Client: How does a binder grip a patch made mostly of loops, where acidic side chains that favor water sit beside aromatic rings that favor burial? My target is a galectin from Musca, and my binder is a nanobody.

Target: MPPIAYTTNIVPNVLQKGDKIRIKGILDDNAQEFSINFVNEICKNPDFITYHFKWLLDERVIVENYKDNGSWVDHQEQDYDSLDGSIFELEFAFQDDVIDVYKIFDNKPNRITTYEPYFELSEIKAIQVWGDVKKISELTFKYA

Starting nanobody: EVQLVESGGGLVQAGGSLRLSCVASGITVESAILAWYRQPPGNERDWVATIIKEKLNYADSVKGRFTVSRDNAKNTLYLQMNSLEPEDTATYYCWDVRRRIWGQGTLVTVSS

The predicted pose of the binder on its target:
């Protein structure tokens, strides 16, 4: 069972339209994958996850999903190039109907993907980072 | 009050077909996010399929054999099960994803 690399709660604040979360981290040497979960329960293996974002670096694929009652029910893949090094910086922008995901490069956002969540944004209680992540160097909540 | 009532279960031989129904009240199936789950004897509930607007998602184990549809006039969700196998034996449940409401279940037994 892979270890959680990092987690933080979104309490007492509740995510709303216009909020953004920026995450900057450093990958392990020869990292293969990492993922970021926006989870509906504060526990290691929640039964409900509003948004699962996984970057399969070696395979050059982004996987998106959500978890309903313990099951991954909406597996989606898209091709996307790997990272040029060991540093990632991502921004998740929460809109009415979608979550926009940006890769930050040279302080400029480039949109990677857009996901339509099936749960309300207010159900997200915590953020989990999984996979080949050495550490998180910066986490920023930008409230609208 | 929201209710989901499944029906159509029964005994069927391997290779056969069944259609399950989930009649909803208190919600509109056209706009709801609904799923089918099944619980094999002595096991946890397993996801079978989900319908979200026009999108249909199926578990790998049933893909190509099972089909979800709905009849908005009857406010009913259907699960058409073809090429049934003994491992499909389970109690089948309708699930409202957002309201987190289960139906009572309908038993499907597939004999070899």
């Amino acid at each position: 069972m892979p270890p959680i690399a990092y987690t933080t709660n979104i309490v007492p604040n509740v995510l709303q339209k216009g909020d953004k979360i920026r995450i900057k981290g450093i990958l392990d040497d020869n990292a293969q994958e990492f993922s970021i979960n926006f989870v509906n329960e504060i526990c290691k293996n929640p039964d409900f996850i509003t948004y699962h974002f996984k970057w399969l670096l070696d395979e050059r694929v982004i996987v998106e999903n959500y978890k309903d009652n313990g099951s991954w029910v909406d597996h989606q893949e898209q091709d996307y190039d790997s990272l040029d090094g060991s540093i990632f910086e991502l921004e998740f922008a929460f809109q009415d109907d979608v979550i926009d995901v940006y890769k930050i490069f040279d302080n400029k956002p480039n949109r990677i993907t857009t996901y339509e969540p099936y749960f309300e944004l207010s159900e997200i209680k915590a953020i989990q980072v999984w996979g080949d992540v050495k550490k998180i160097s910066e986490l920023t909540f930008k409230y609208a | 009050e929201v209710q989901l009532v499944e029906s159509g279960g029964g005994l069927v031989q391997a290779g056969g077909s069944l259609r399950l129904s989930c009649v909803a009240s208190g919600i509109t199936v056209e706009s709801a996010i609904l799923a089918w789950y099944r619980q094999p004897p002595g096991n946890e509930r397993d996801w079978v399929a989900t319908i979200i607007k026009e999108k249909l998602n199926y578990a790998d184990s049933v893909k190509g054999r099972f089909t979800v549809s709905r009849d908005n006039a009857k406010n009913t969700l259907y699960l058409q099960m073809n090429s049934l196998e003994p491992e499909d034996t389970a109690t089948y449940y309708c699930w409202d994803v957002r309201r987190r409401i289960w139906g009572q279940g309908t038993l499907v037994t597939v004999s070899s």

Consultant: It has to repay the cost of displacing that water. All structures and outcomes here come from computed predictions, not measurements. Numbering is sequential along each chain, with no antibody scheme. Every swap is made in the best binder so far, the incumbent.

Client: In CDR3, R98 hydrogen-bonds to the backbone of target Y118. What happens to affinity with R98W?

Consultant: Predicted affinity falls sharply. No reliable binding arrangement emerges, perhaps because a rigid indole cannot reproduce arginine's flexible, polar reach.

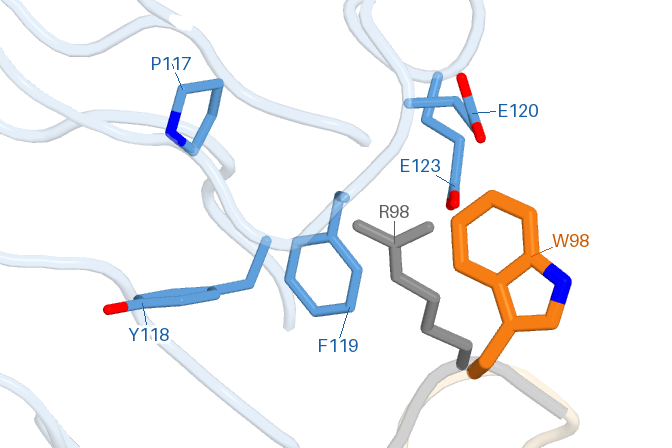
R98W near target Y118 and E120, with the old side chain gray, the new one orange and target residues blue. Throughout, dashed lines are the polar contacts of just the one model drawn; only those that persist from model to model count as bonds in the text.

Client: In CDR2, I52 rests against target Y118. Does I52F leave binding intact?

Consultant: Yes, and predicted binding improves greatly, making this the incumbent. F52 touches target E116 as well as Y118, so the broader ring probably covers this surface better. Nearby, binder N57 trades its hydrogen bond from target D74 to Y118.

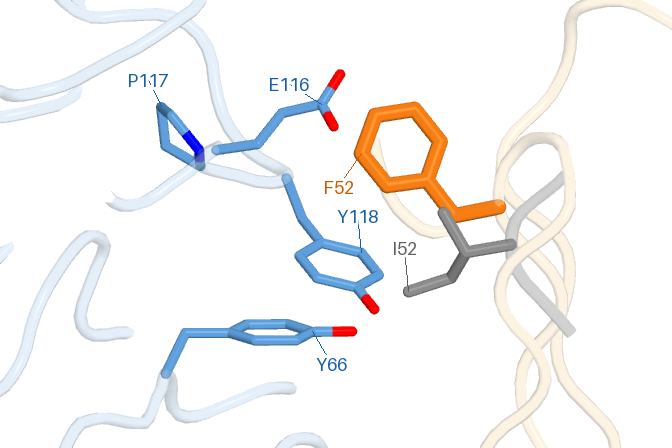
I52F beside target E116, P117 and Y118.

Client: In CDR1, T28 and E30 have no steady partners, while F52 touches target E116 and Y118. T28S+E30G+F52W would impair recognition: true?

Consultant: Not true; predicted recognition improves, and all three swaps carry forward. W52 also reaches target P117, which may help, though its contribution isn't isolated.

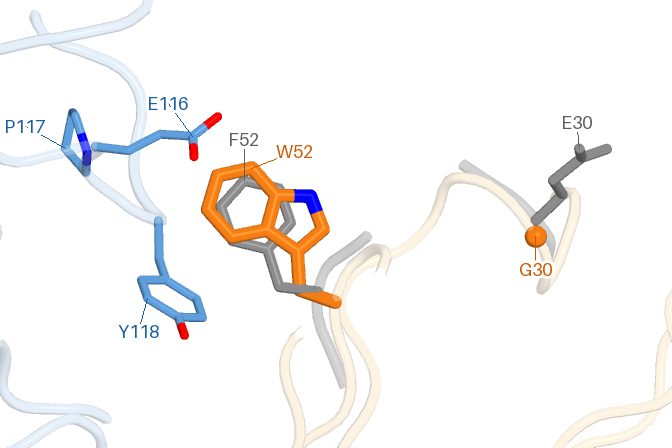
F52W and E30G, with target E116, P117 and Y118.

Client: N57 touches target V73 and hydrogen-bonds to Y118. In CDR3, W95 meets target F48 and hydrogen-bonds to D68, and V97 lies against target D68 and F119. Briefly, how does N57P+W95E+V97I change binding?

Consultant: It severely erodes modelled binding. P57 touches target D74 but cannot donate a hydrogen bond, I97 keeps valine's partners, and E95 puts negative charge beside target D68. Repulsion and lost hydrogen bonds plausibly share the blame.

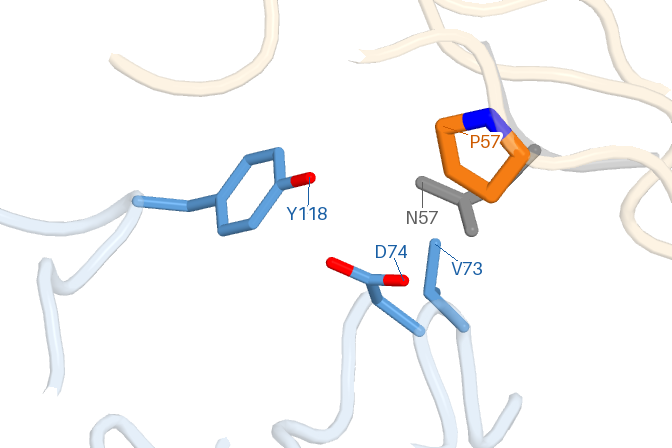
N57P among target V73, D74 and Y118.

Client: R98 now pairs with target E120 while holding the Y118 backbone. After R98F, does the nanobody bind more or less avidly?

Consultant: Much less avidly, the prediction suggests. F98 leans on target E120 with neither salt bridge nor hydrogen bond, so packing seems a poor substitute here.

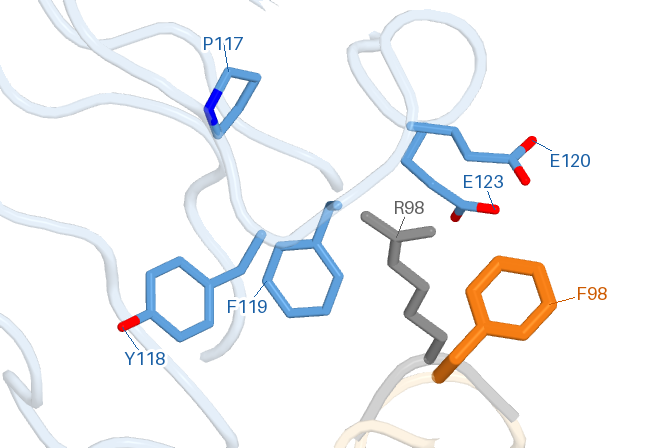
R98F near target Y118, F119 and E120.

Client: W52 covers target E116, P117 and Y118, and K55 in CDR2 pairs with that E116. N57 holds target V73 and Y118; W95 holds target F48 and D68. What does W52Y+K55V+N57P+W95Y do to affinity?

Consultant: Expected affinity drops steeply. The variant has no dependable placement on the target. Losing polar links while shrinking two rings may be responsible, but I can't separate the effects.

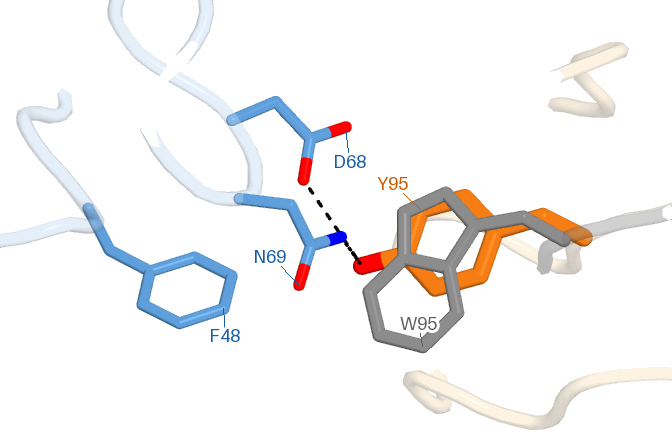
W95Y with target F48, D68 and N69.

Client: I33 in CDR1, N57 and R98 all contact target Y118. R100 in CDR3 lies against target F48 and pairs with E123. Does binding survive I33K+N57S+R98S+R100V intact?

Consultant: No, predicted binding is badly impaired, and the new contacts are uncertain. Removing both arginines from an acidic surface is one plausible cause.

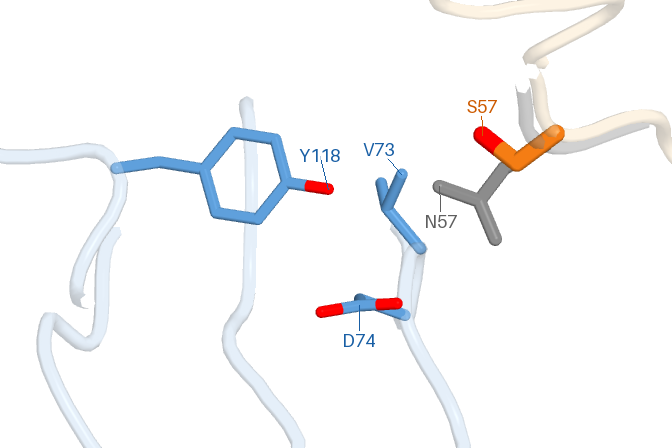
N57S overlaid on the incumbent's pose, near target V73, D74 and Y118.

Client: I33 and N57 meet target Y118, V97 meets target D68 and F119, and R100 meets target F48 and E123. Is it true that I33L+N57L+V97I+R100N would impair recognition?

Consultant: True, computed recognition suffers heavily, with no convincing docked structure. Leucine lacks asparagine's hydrogen-bonding amide, and asparagine lacks arginine's length and charge; either could matter.

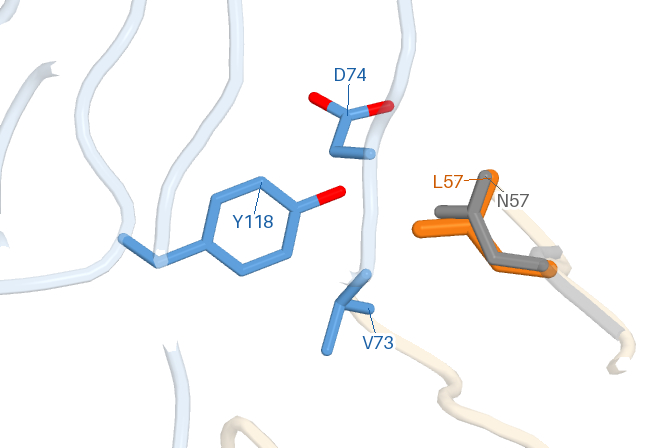
N57L superimposed on the incumbent's pose, with target V73, D74 and Y118.

Client: W52 spans target E116 through Y118, K55 pairs with target E116, and N57 holds target V73 and Y118. In short, what does W52P+K55R+N57P do?

Consultant: It greatly weakens predicted binding. R55 finds a salt bridge with target D74, which P57 also touches, but P52 has no steady partner. Target E116 loses its pairing with binder K53 and sits near acidic binder E54. The new bridge apparently cannot offset all that.

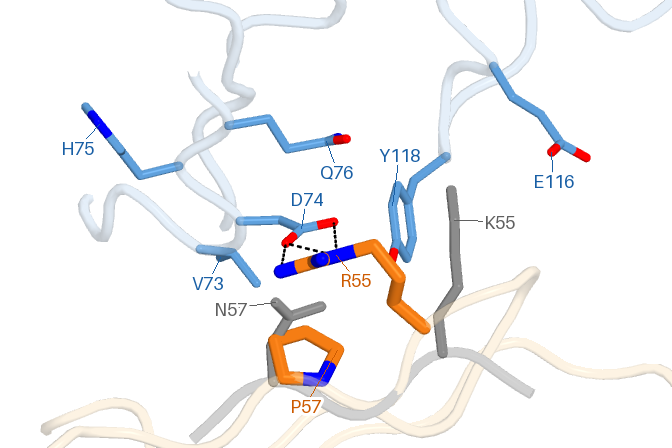
K55R and N57P around target D74, Q76, E116 and Y118.

Client: N57 and R98 hydrogen-bond to target Y118, and R98 and R100 pair with target E120 and E123, respectively. Is binding more or less avid after N57F+R98I+R100G?

Consultant: Far less avid, by prediction. No trustworthy complex forms, conceivably because none of the new side chains can make those polar links.

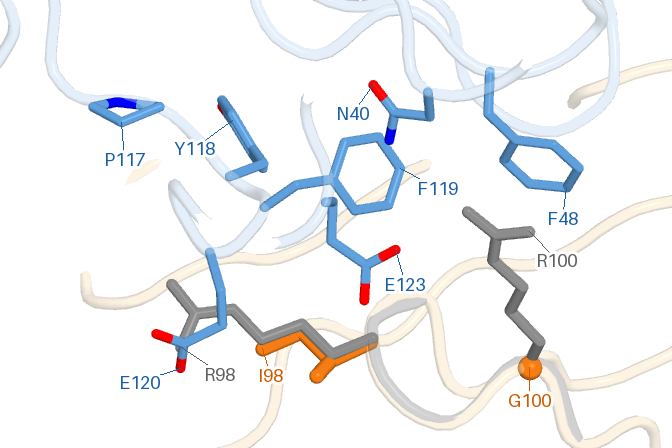
R98I and R100G placed on the incumbent's pose, near target F48, Y118, E120 and E123.

Client: K55 forms a salt bridge with target E116. Where does affinity go with K55L alone?

Consultant: Modelled affinity falls a long way. L55 only grazes target Y118, suggesting that this acidic neighborhood rewards a positive charge over plain hydrocarbon.

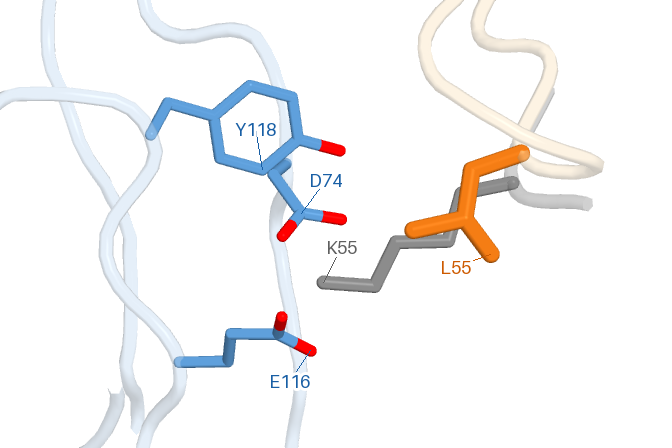
K55L among target D74, E116 and Y118.

Client: V97 sits against target D68 and F119. Does V97I alone preserve binding?

Consultant: No, it impairs predicted binding, though less drastically. I97 has the same partners, so contacts don't explain the loss. The extra carbon may crowd the spot.

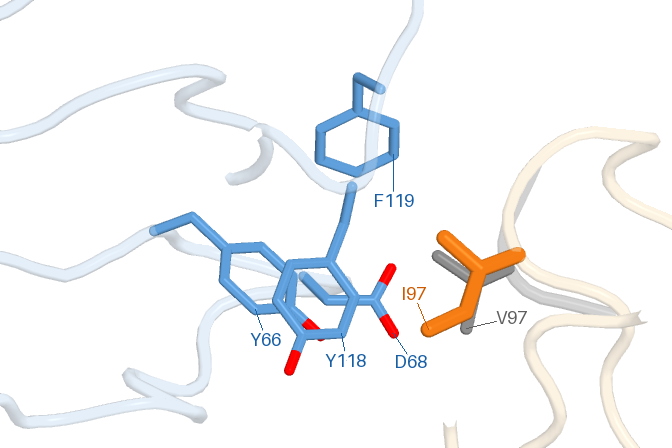
V97I beside target D68 and F119.

Client: I33 presses on target Y118. I33M would impair recognition: true or false?

Consultant: True, expected recognition is much poorer. M33 still touches that tyrosine, but binder W52 loses target P117. A longer, more flexible chain may fit less well, although the contacts hardly explain so large a drop.

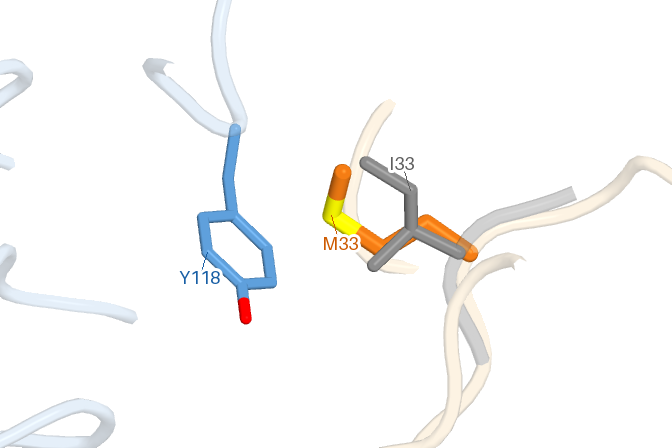
I33M against target Y118.

Client: R100 lies against target F48 and pairs with E123. How does R100I affect binding?

Consultant: It erodes computed binding severely, leaving no credible bound arrangement. A short, branched, neutral side chain probably cannot replace arginine's reach along that ring or its compatibility with acidic surroundings.

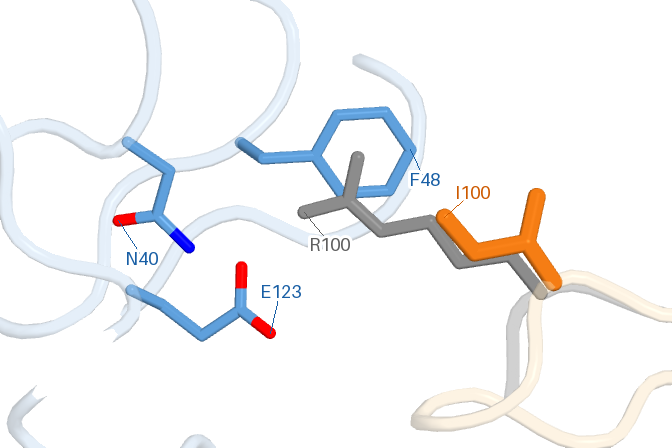
R100I laid onto the incumbent's pose, with target N40, F48 and E123.

Client: Back to I33, resting on target Y118. After I33P, is binding more or less avid?

Consultant: More avid, the prediction indicates, so this becomes the incumbent. P33 keeps the tyrosine contact, and binder K53 now packs against target E116, while W52 releases target E116 and P117. Compact proline may fit better or steady the loop.

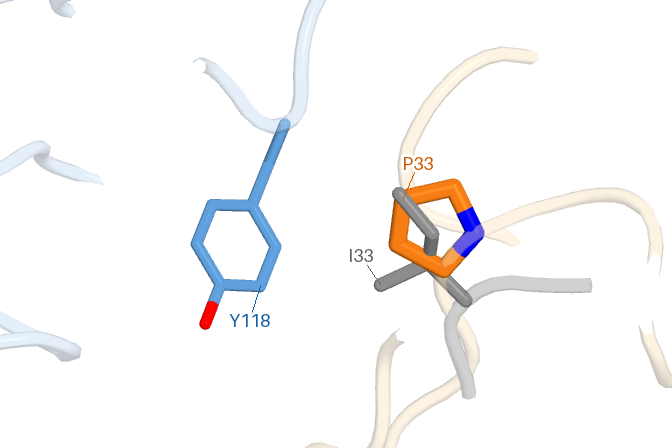
I33P against target Y118.

Client: V29 and S31 in CDR1 lack steady partners, W52 touches target Y118, and V97 touches target D68 and F119. What happens to affinity with V29I+S31N+W52F+V97P?

Consultant: Predicted affinity rises, and the incumbent takes all four swaps. F52 meets target E116 and Y118, P97 keeps only target F119, and I29 and N31 make no lasting contact. Binder R100 loses its salt bridge to target E123, so that pairing appears dispensable here. Proline might stiffen CDR3, but no single swap can claim the gain.

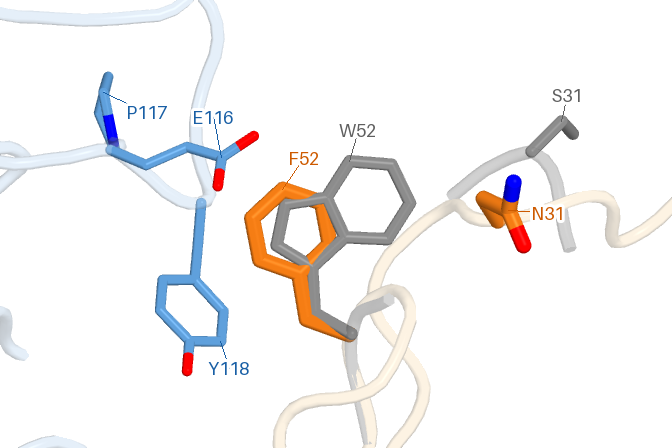
W52F and S31N, with target E116, P117 and Y118.

Client: P33 touches target Y118, K53 and K55 pair with target E116 and D74, respectively, and R100 touches target F48. Does P33M+K53N+K55I+R100M leave binding intact?

Consultant: No, modelled binding deteriorates greatly, and the variant cannot be placed with confidence. Shedding three positive charges likely hurts, and methionine at binder position 33 has already fared poorly.

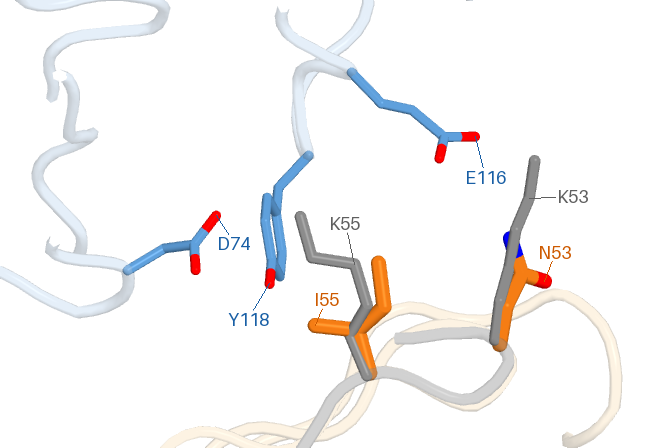
K55I and K53N overlaid on the incumbent's pose, near target D74, E116 and Y118.

Client: Which design comes out best?

Consultant: The one carrying T28S+V29I+E30G+S31N+I33P+I52F+V97P. It is predicted to bind far better than the start, with a confidently modelled interface.

Final nanobody: EVQLVESGGGLVQAGGSLRLSCVASGISIGNAPLAWYRQPPGNERDWVATIFKEKLNYADSVKGRFTVSRDNAKNTLYLQMNSLEPEDTATYYCWDPRRRIWGQGTLVTVSS

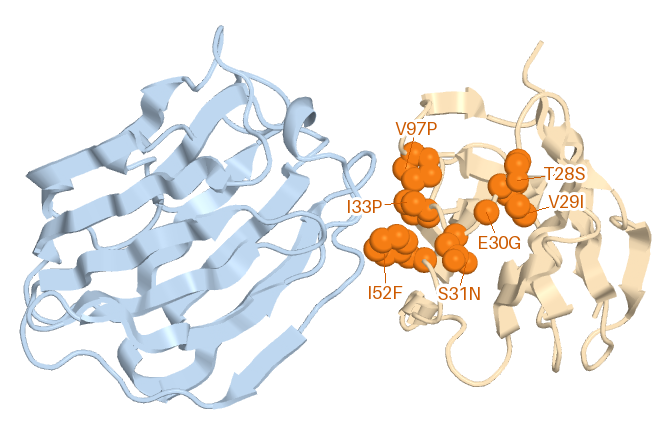
The whole final complex, with the target pale blue, the binder pale orange and side chains that differ from the start as orange spheres.

Client: So what does this target want from a binder?

Consultant: The predictions favor close packing around target Y118 and F119, flanked by positive charge. On the binder, that means an aromatic ring at 52 and compact residues at 33 and 97, with proline individually supported only at 33. K53, K55 and R98 answer target E116, D74 and E120, respectively. R98 also holds the backbone of target Y118, and the long R100 side chain lies against target F48.

Binder N57 and W95 supply hydrogen bonds worth keeping, though they change only alongside other swaps. The untested framework residues Y37 and W47 engage the target loop from D68 to V73.

The predictions argue against hydrophobic replacements at binder positions 55, 98 and 100, against methionine at 33 or isoleucine at 97, and probably against placing an acid beside target D68.